# Tuning a minibinder against a bacterial XRE family transcriptional regulator

Target, an XRE family transcriptional regulator: MLKKSTDELMNELLKANNISDYLKENSQYMVSDEISTYLTNIIAKKGLVKSEVIKKTELSEIMGYQIFSGARRPSRDSLICICNAMGMDMEETQSMLKIAGFSALYPKIVRDSVIIKGISDGLSVPQINDALYNRGEKTLNEKSV

Starting binder: SQAEFDRAVLFLAPRIVVEGQDSRAGKERSLRMLRKVLRSKRVPPSVKATIRAMIRGIERALQ

The predicted pose of the binder on its target:
């Protein structure tokens, strides 16, 4: 099956006489999972480099690329890592968790309060993990059993 | 409708940016495409503002 490039899709969009026909013909290219679409928008909007963001998450490289492509749905903790690596503030992070259908960070939960404090203080993923570890809490990059 | 067109532009533009970000040639291709979007009379000012922000980000990365 021949695939249209993103450049081709944009060129066709700008020339299309009827947007409904364009969307009908190209629907297969316009469907993406909501999480990966939102993350891609943030990368582009903030001028970030996807490969560098993925490195900052401390996630495996494969997992990071799968999440950004939509091939893998992130866990709540993985999504927090991604938000932090993209430089998202508390409001942005809470919004992303909600979009993904995860519970918001809740300050009356001890583990969440450590994460909230780390985000507010501008800490990196490794620094937040250090804070979690020092409090006897599961780190963001630890898999649940 | 205009809303559908705008949503399509805003869906594709970030993908153009990210797909081109790993090389100078890719960034230059992305700039050419986004500047073409800015020249379209069909694209409203609010969408153009978003496109300009993406262009500025690419230009900074090329400096």
């Amino acid at each position: 099956m021949l695939k249209k490039s993103t450049d081709e899709l944009m060129n066709e969009l700008l020339k299309a006489n009827n947007i409904s026909d364009y969307l009908k013909e190209n629907s297969q290219y316009m469907v993406s999972d909501e999480i990966s679409t939102y993350l891609t928008n943030i990368i582009a909007k903030k001028g970030l480099v996807k490969s560098e963001v993925i490195k900052k998450t401390e996630l495996s490289e494969i997992m990071g690329y799968q999440i950004f492509s939509g091939a893998r749905r992130p866990s709540r903790d993985s999504l927090i890592c991604i938000c932090n690596a993209m430089g998202m503030d508390m409001e942005e992070t809470q919004s992303m968790l909600k979009i993904a259908g995860f519970s918001a960070l809740y300050p009356k939960i001890v583990r969440d309060s450590v994460i909230i404090k780390g985000i507010s203080d501008g800490l990196s993923v490794p620094q937040i993990n250090d804070a979690l570890y020092n409090r006897g809490e599961k780190t963001l990059n630890e898999k649940s059993v | 409708s205009q809303a559908e067109f705008d949503r399509a532009v805003l869906f594709l533009a970030p993908r153009i940016v990210v797909e081109g970000q790993d090389s100078r040639a890719g960034k230059e291709r992305s700039l050419r495409m986004l500047r073409k979007v800015l020249r379209s009379k069909r694209v409203p000012p609010s969408v153009k503002a978003t496109i300009r922000a993406m262009i500025r980000g690419i230009e900074r990365a090329l400096q």

None of these binders has been made or tested; all structures and binding effects are computed predictions.

## 1. Ala13Asp, Arg15Ser, Gln21Asp

Problem: In the binder's first helix, Ala13 grazes target Met10, Arg15 hydrogen-bonds to target Thr37, and Gln21 bonds to the target backbone at Leu48 and Lys50. Is this variant predicted to bind more poorly than its parent, the starting design?

Solution: Yes, far more poorly, and no reliable complex emerges. The shorter serine and aspartate probably cannot reach those hydrogen-bond partners.

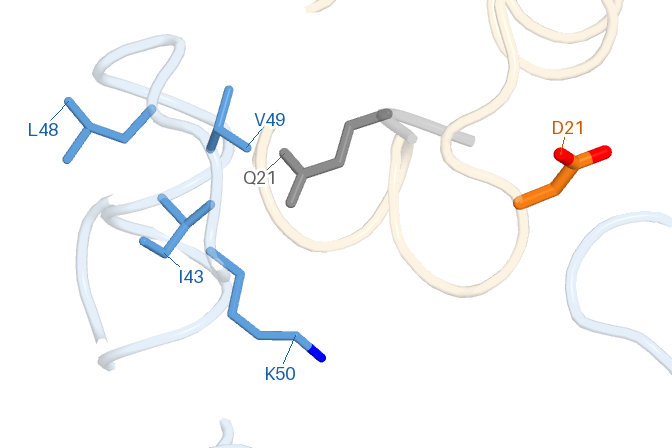
Gln21Asp overlaid on the parent's pose near target Leu48, Val49 and Lys50, with the old side chain gray, the new one orange and target residues blue. Each close-up shows one of several predicted models, with close polar atoms joined by dashes; the text counts only contacts that most of the models share.

## 2. Phe11His, Pro14Gly, Gln21Glu

Problem: Binder Phe11 rests on target Met30 and Ser32, Pro14 on target Thr40 and Asn41, and Gln21 bonds to target backbone. Do these changes impair predicted binding?

Solution: Yes, and the binder shifts. His11 keeps target Met30, but Gly14 and Glu21 find no lasting partner. Glycine offers no side chain to pack, and glutamate cannot donate hydrogen bonds as glutamine does; either could contribute.

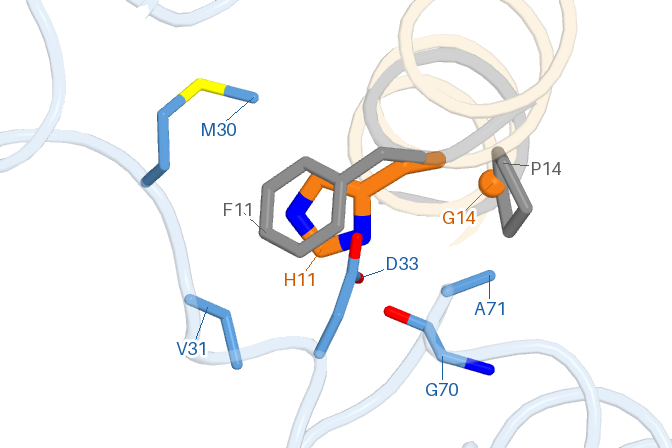
Phe11His and Pro14Gly near target Met30, Val31 and Gly70, with the parent overlaid on the new pose.

## 3. Phe11Met, Ile16Asn, Val17Ile

Problem: Binder Phe11 contacts target Met30 and Ser32, Ile16 target Thr6 and Met10, and Val17 target Ala44. What do these changes do to the modelled interaction?

Solution: They loosen it. Met11 and Ile17 still reach target Met30 and Ala44, while Asn16 trades its packing for a hydrogen bond to target Asp7. That may be poor compensation for uncovering the greasy target Met10.

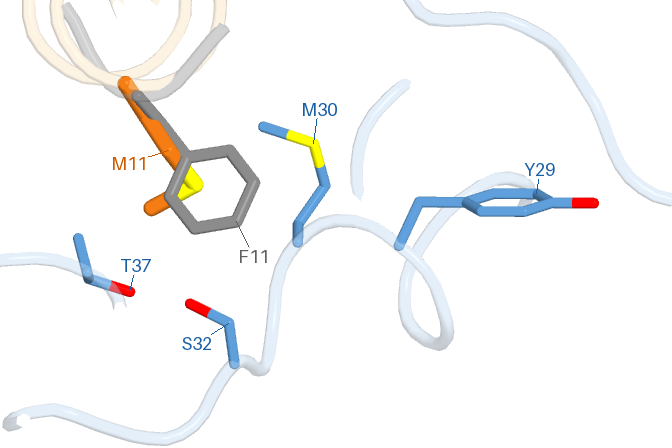
Phe11Met beside target Tyr29, Met30 and Ser32.

## 4. Glu4Arg

Problem: Near the binder's N-terminus, Glu4 lies against target Ile19 and Leu23. Does arginine weaken predicted binding?

Solution: No, binding looks unaffected, and the parent stays. Arg4 touches target Leu23 and hydrogen-bonds to target Ser20. Tolerating a charge reversal suggests that charge matters little here.

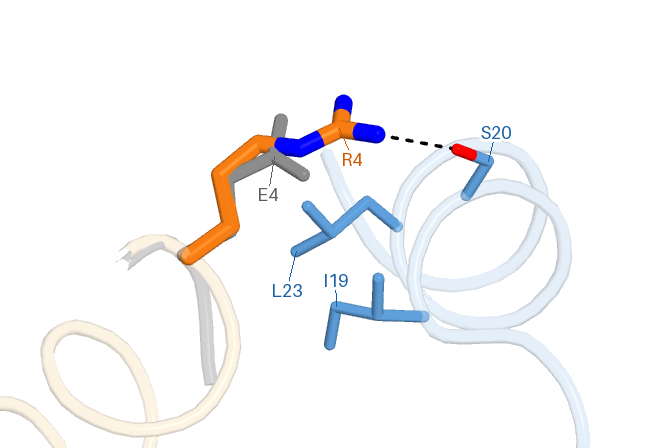
Glu4Arg beside target Ile19, Ser20 and Leu23.

## 5. Phe11Ala, Ala13Gly, Pro14Leu, Ile16Tyr

Problem: Binder Phe11 touches target Met30 and Ser32, Pro14 touches target Thr40 and Asn41, and Ala13 and Ile16 border target Met10. Do these changes hurt predicted binding?

Solution: Yes, badly, leaving no trustworthy pose. Tyrosine may crowd the target and glycine may destabilize the helix, but no change is isolated.

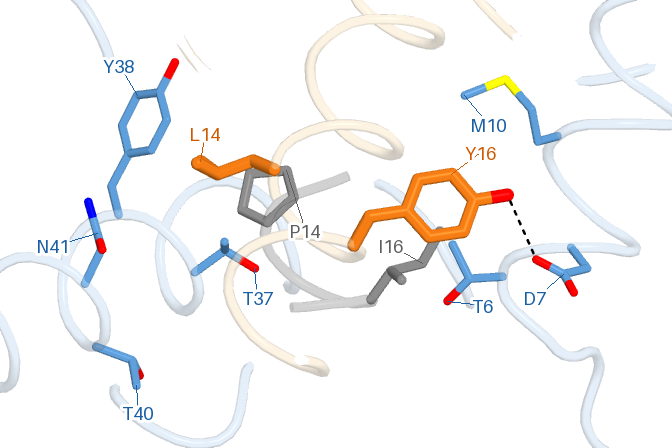
Ile16Tyr and Pro14Leu near target Thr6, Met10, Thr40 and Asn41.

## 6. Met54Tyr

Problem: Met54, in the binder's third helix, only brushes target Ala44. Is the tyrosine variant predicted to be a poorer binder?

Solution: No, it is a better one and becomes the parent. Tyr54 packs against target Asn41, Ala44 and Lys45 and hydrogen-bonds to Asn41, while binder Arg60 reaches the backbone of target Lys45. A broad ring with a polar tip seems to suit this partly polar surface.

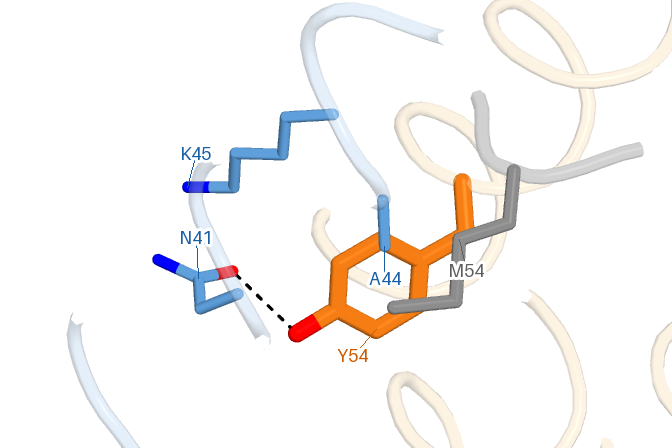
Met54Tyr beside target Asn41, Ala44 and Lys45.

## 7. Ala8Leu, Arg42Lys, Gly57Ala

Problem: Binder Ala8 touches target Leu13, loop residue Arg42 bonds to the backbone of target Ala16, and Gly57 skims target Ala44 and Lys45. Do these changes impair predicted binding?

Solution: No, they improve it, and all are carried forward. Leu8 spans target Leu13, Tyr22, Leu23 and Met30. Lys42 bonds to the target backbone at Leu14 and Ala16, while Ala57 remains peripheral. Filling the hydrophobic patch with leucine is a plausible, though unisolated, cause.

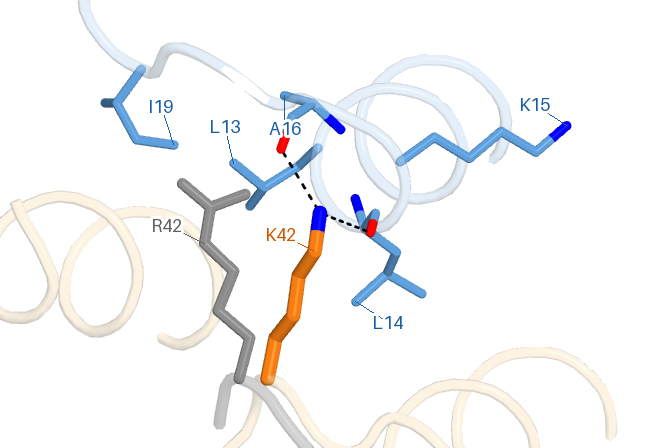
Arg42Lys beside target Leu14, Lys15 and Ala16.

## 8. Leu8Met, Val9Ile, Arg15Glu, Lys42Leu

Problem: Binder Leu8 fills that patch, Val9 grazes target Met10 and Leu13, Arg15 bonds to target Thr37, and Lys42 to target backbone. What happens to the modelled interaction?

Solution: It loosens sharply. Met8 keeps leucine's partners and Ile9 packs more closely, but Glu15 and Leu42 lose their hydrogen bonds and hardly reach the target. Those losses, or the charge reversal at 15, may be responsible.

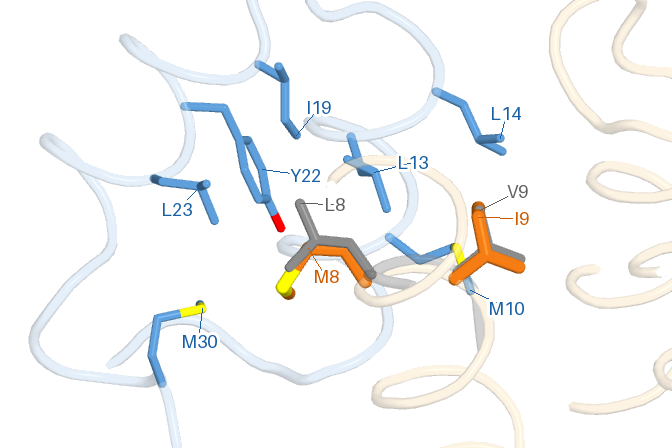
Leu8Met and Val9Ile near target Met10, Leu13, Tyr22 and Met30.

## 9. Phe11Lys

Problem: Binder Phe11 leans on target Met30. Does lysine weaken predicted binding?

Solution: Yes, it does. Lys11 bonds to the backbone of target Val31 instead, and binder Arg15 moves from target Thr37 to Thr6. In this parent, the new bond apparently fails to repay the lost packing and the rearrangement.

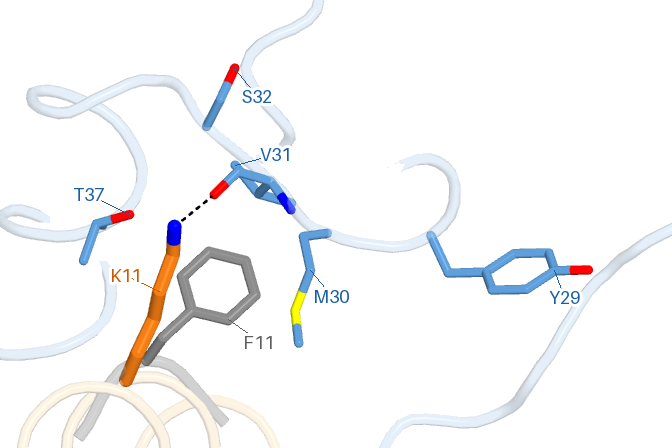
Phe11Lys beside target Met30, Val31 and Thr37.

## 10. Phe11Met, Glu19Asp, Met33Phe, Lys42Gln

Problem: Binder Phe11 touches target Met30, Glu19 bonds to target Thr6, and Lys42 bonds to target backbone. Met33, in the binder's second helix, covers target Asp7, Met10 and Asn11. Do these changes hurt predicted binding?

Solution: Yes, considerably. The new residues keep most of those partners, so their contacts explain little. Binder Arg15 loses target Thr37 and Leu8 loses target Met30, hinting at a poorer overall fit.

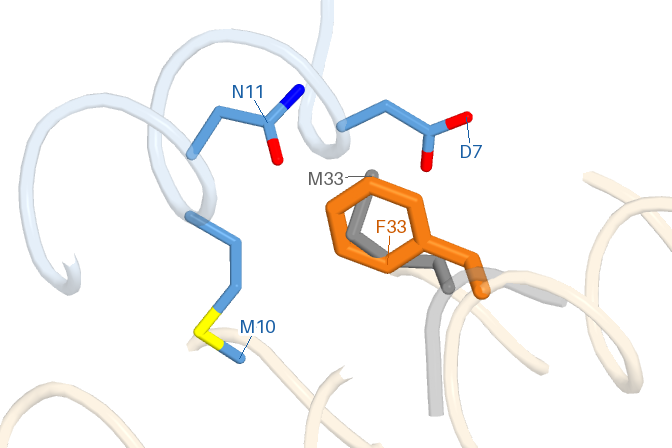
Met33Phe beside target Asp7, Met10 and Asn11.

## 11. Lys42Ala

Problem: Binder Lys42 packs against target Leu14 and bonds to the target backbone at Leu14 and Ala16. Is the alanine variant predicted to be a poorer binder?

Solution: No, an equivalent one, and the parent stays. Ala42 makes no lasting contact, so these loop bonds seem dispensable, perhaps because water replaces them easily. Position 42 is therefore an unlikely explanation for variants 7, 8 and 10.

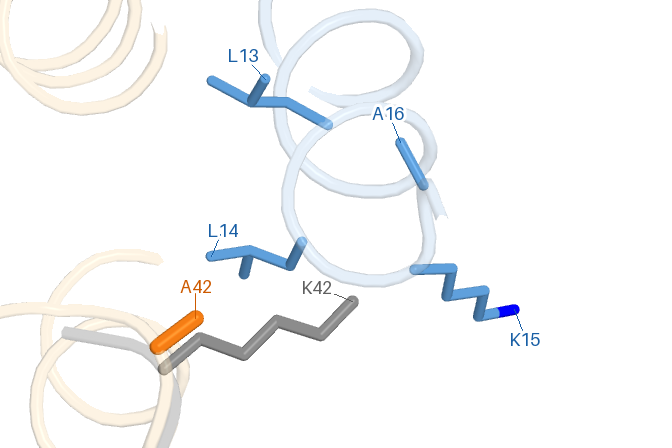
Lys42Ala beside target Leu14, Lys15 and Ala16.

## 12. Phe5Val, Arg15Gln, Gln21Val, Met33Ser

Problem: Binder Phe5 covers target Leu13, Leu14 and Ile19, and Met33 covers target Met10 and its neighbors. Arg15 bonds to target Thr37, and Gln21 to target backbone. Do these changes impair predicted binding?

Solution: Yes, severely, and the pose moves. Val5 and Gln15 make only glancing contact, Val21 disengages, and Ser33 swaps its packing for a bond to target Asp7. Shortening several contact residues together probably leaves too little grip.

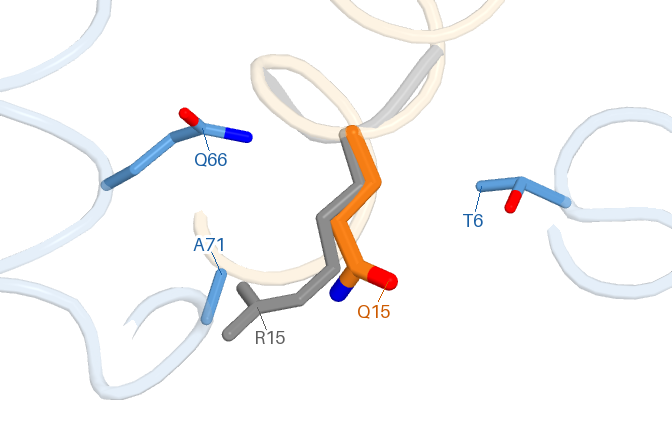
Arg15Gln near target Thr6, Gln66 and Ala71, with the parent overlaid on the new pose.

## 13. Glu4Arg

Problem: In the current parent, binder Glu4 touches only target Ile19. What does arginine do to the modelled interaction here?

Solution: Nothing notable, and the parent stays. Arg4 keeps target Ile19 and again bonds to target Ser20, a contact that is perhaps too exposed to add much.

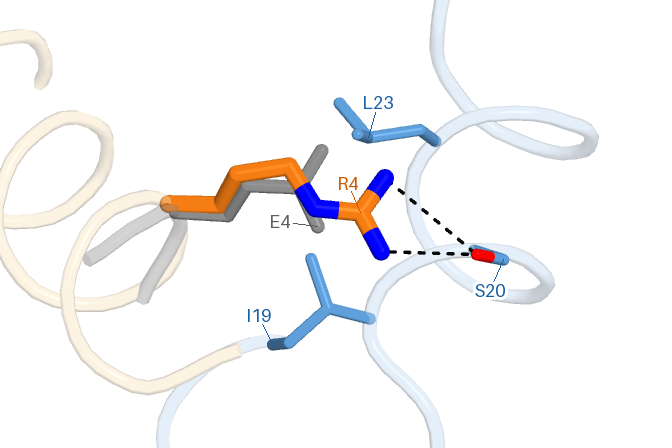
Glu4Arg beside target Ile19, Ser20 and Leu23.

## 14. Val18Ala, Met33Val, Pro44Ser

Problem: Binder Val18 nestles against target Thr40, Ile43 and Lys50, Met33 covers target Asp7, Met10 and Asn11, and loop residue Pro44 has no regular partner. Do these changes weaken predicted binding?

Solution: Yes, greatly. Ala18 loses contact, Val33 no longer reaches target Asn11, and Ser44 stays clear of the target. Lost packing is the likely cause, though removing proline could also loosen the loop.

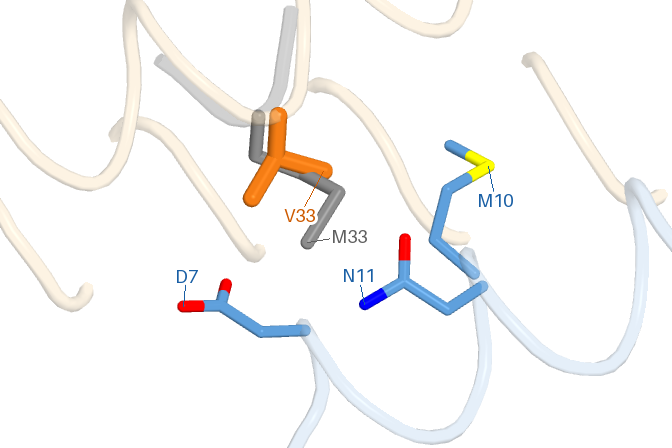
Met33Val beside target Asp7, Met10 and Asn11.

## 15. Glu4Arg, Phe11Lys, Val17Leu, Arg56Ala

Problem: Binder Glu4, Phe11 and Val17 touch target Ile19, Met30 and Ala44 respectively, while Arg56 has no lasting contact. Do these changes hurt predicted binding?

Solution: No, they help, and this variant becomes the parent. Arg4 bonds to target Ser20 and Lys11 to the backbone of target Val31; Leu17 only grazes the target and Ala56 stays away. Binder Arg15 now bonds to target Ser36 and packs against Val31, while Tyr54 loses its hydrogen bond.

Alone, Glu4Arg is neutral and Phe11Lys is unfavorable, so the gain presumably needs Val17Leu, Arg56Ala or the combination. The contacts do not settle which.

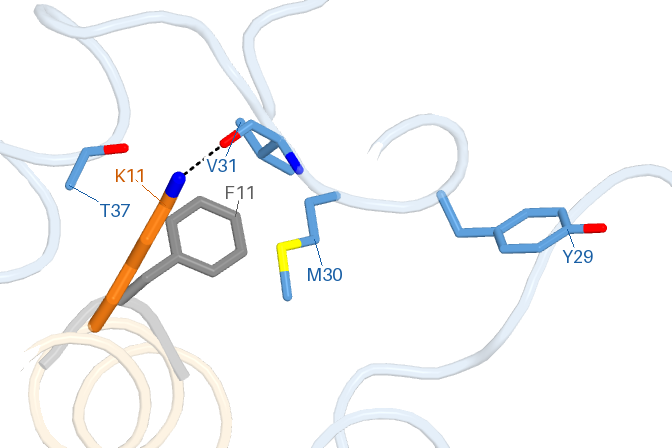
Phe11Lys beside target Tyr29, Met30 and Val31.

## 16. Leu10Met, Pro14Leu, Met33Ser

Problem: Binder Leu10 brushes target Asn41, Pro14 sits on target Thr40 and Asn41, and Met33 covers target Asp7, Met10 and Asn11. Is this variant predicted to be a poorer binder?

Solution: Yes, much poorer. The binder's new Met10 loses touch, Leu14 keeps only target Thr40, and Ser33 again bonds to target Asp7 in place of packing. Binder Arg15 also loses target Ser36. Both reduced packing and a reshaped first helix could contribute.

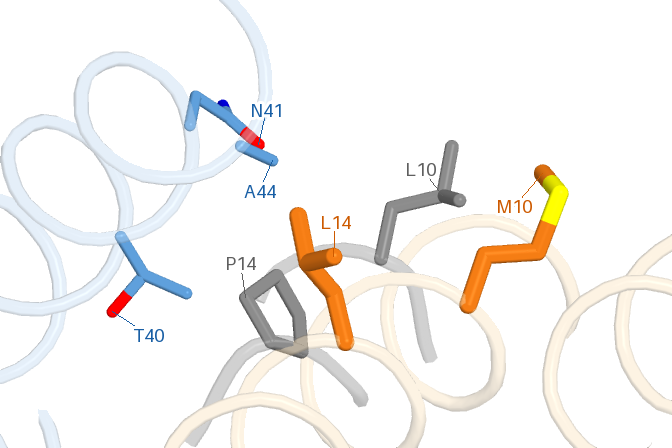
Pro14Leu and Leu10Met near target Thr40, Asn41 and Ala44.

## 17. Val9Asn

Problem: Binder Val9 packs against target Met10. Does asparagine impair predicted binding?

Solution: Yes, drastically; this single change leaves no credible pose. It likely puts a polar amide in hydrophobic surroundings without hydrogen-bond partners, and may also disturb the binder's helix.

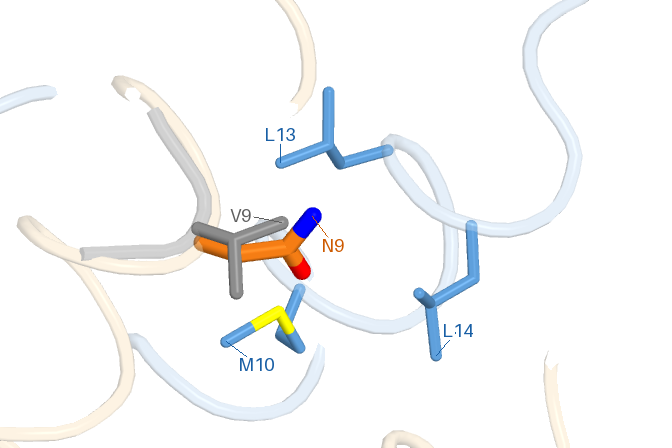
Val9Asn overlaid on the parent's pose near target Met10, Leu13 and Leu14.

## 18. Leu10Ile, Arg15Lys, Met33Leu, Val37Ala

Problem: Binder Leu10 skims target Asn41, Arg15 bonds to target Ser36, and Met33 and Val37 both press on target Met10. What do these changes do to the modelled interaction?

Solution: They loosen it greatly, and the complex cannot be placed with confidence. Though the swaps look conservative, lysine lacks arginine's broad hydrogen-bonding head, and alanine may leave a gap beside target Met10.

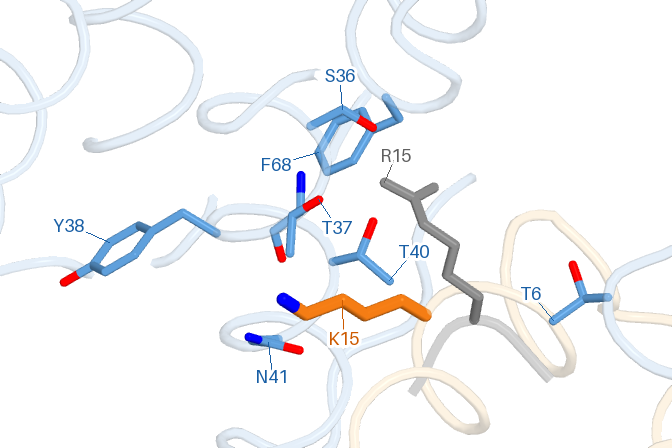
Arg15Lys overlaid on the parent's pose near target Ser36, Thr37 and Thr40.

## 19. Leu8Phe, Arg15Ala, Val43Leu, Tyr54Ile

Problem: Binder Leu8 fills the patch around target Tyr22, Arg15 bonds to target Ser36, Val43 grazes target Leu14, and Tyr54 rests on target Ala44. Do these changes weaken predicted binding?

Solution: Yes, by a wide margin, with no dependable pose. Phenylalanine may overfill the patch, and the side chains of Arg15 and Tyr54 may be missed, but these effects cannot be separated.

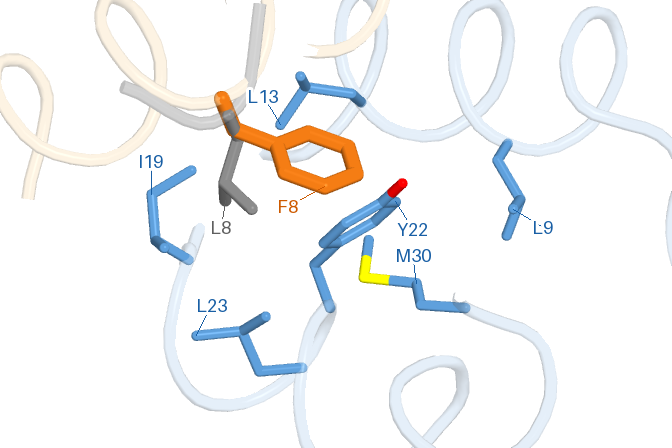
Leu8Phe overlaid on the parent's pose near target Leu13, Tyr22, Leu23 and Met30.

## The best design

Variant 15 is the best overall, with a confidently modelled interface and far better predicted binding than the start. It carries Glu4Arg, Ala8Leu, Phe11Lys, Val17Leu, Arg42Lys, Met54Tyr, Arg56Ala and Gly57Ala.

Final binder: SQARFDRLVLKLAPRILVEGQDSRAGKERSLRMLRKVLRSKKVPPSVKATIRAYIAAIERALQ

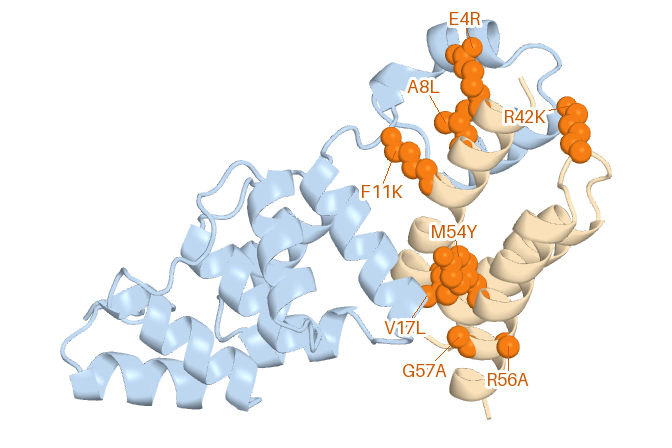
The final complex, with the target pale blue, the binder pale orange and side chains that differ from the start as orange spheres.

## What this target wants

The predictions favor hydrophobic coverage of the target's Met10, Leu13, Leu14 and the patch at Tyr22, Leu23 and Met30. Binder Phe5, Leu8, Val9, Leu12, Ile16, Met33 and Val37 supply it. On the target helix bearing Thr40 and Ala44, they favor compact Pro14 and Val18 alongside Tyr54, the only change that improves predicted binding when tried alone.

Among polar residues, the models favor long hydrogen-bond donors: binder Arg15 near target Ser36 and Thr37, and Gln21 at the backbone of target Leu48 and Lys50. Every variant replacing Pro14, Arg15, Gln21 or Met33 fares worse, though always with other changes present. Binder positions 4 and 42 look tolerant, and lysine at 11 is favored only in combination.

Above all, the predictions argue against polar side chains in the hydrophobic contact, most clearly asparagine at binder position 9, and against shortening the residues that pack there in exchange for a hydrogen bond.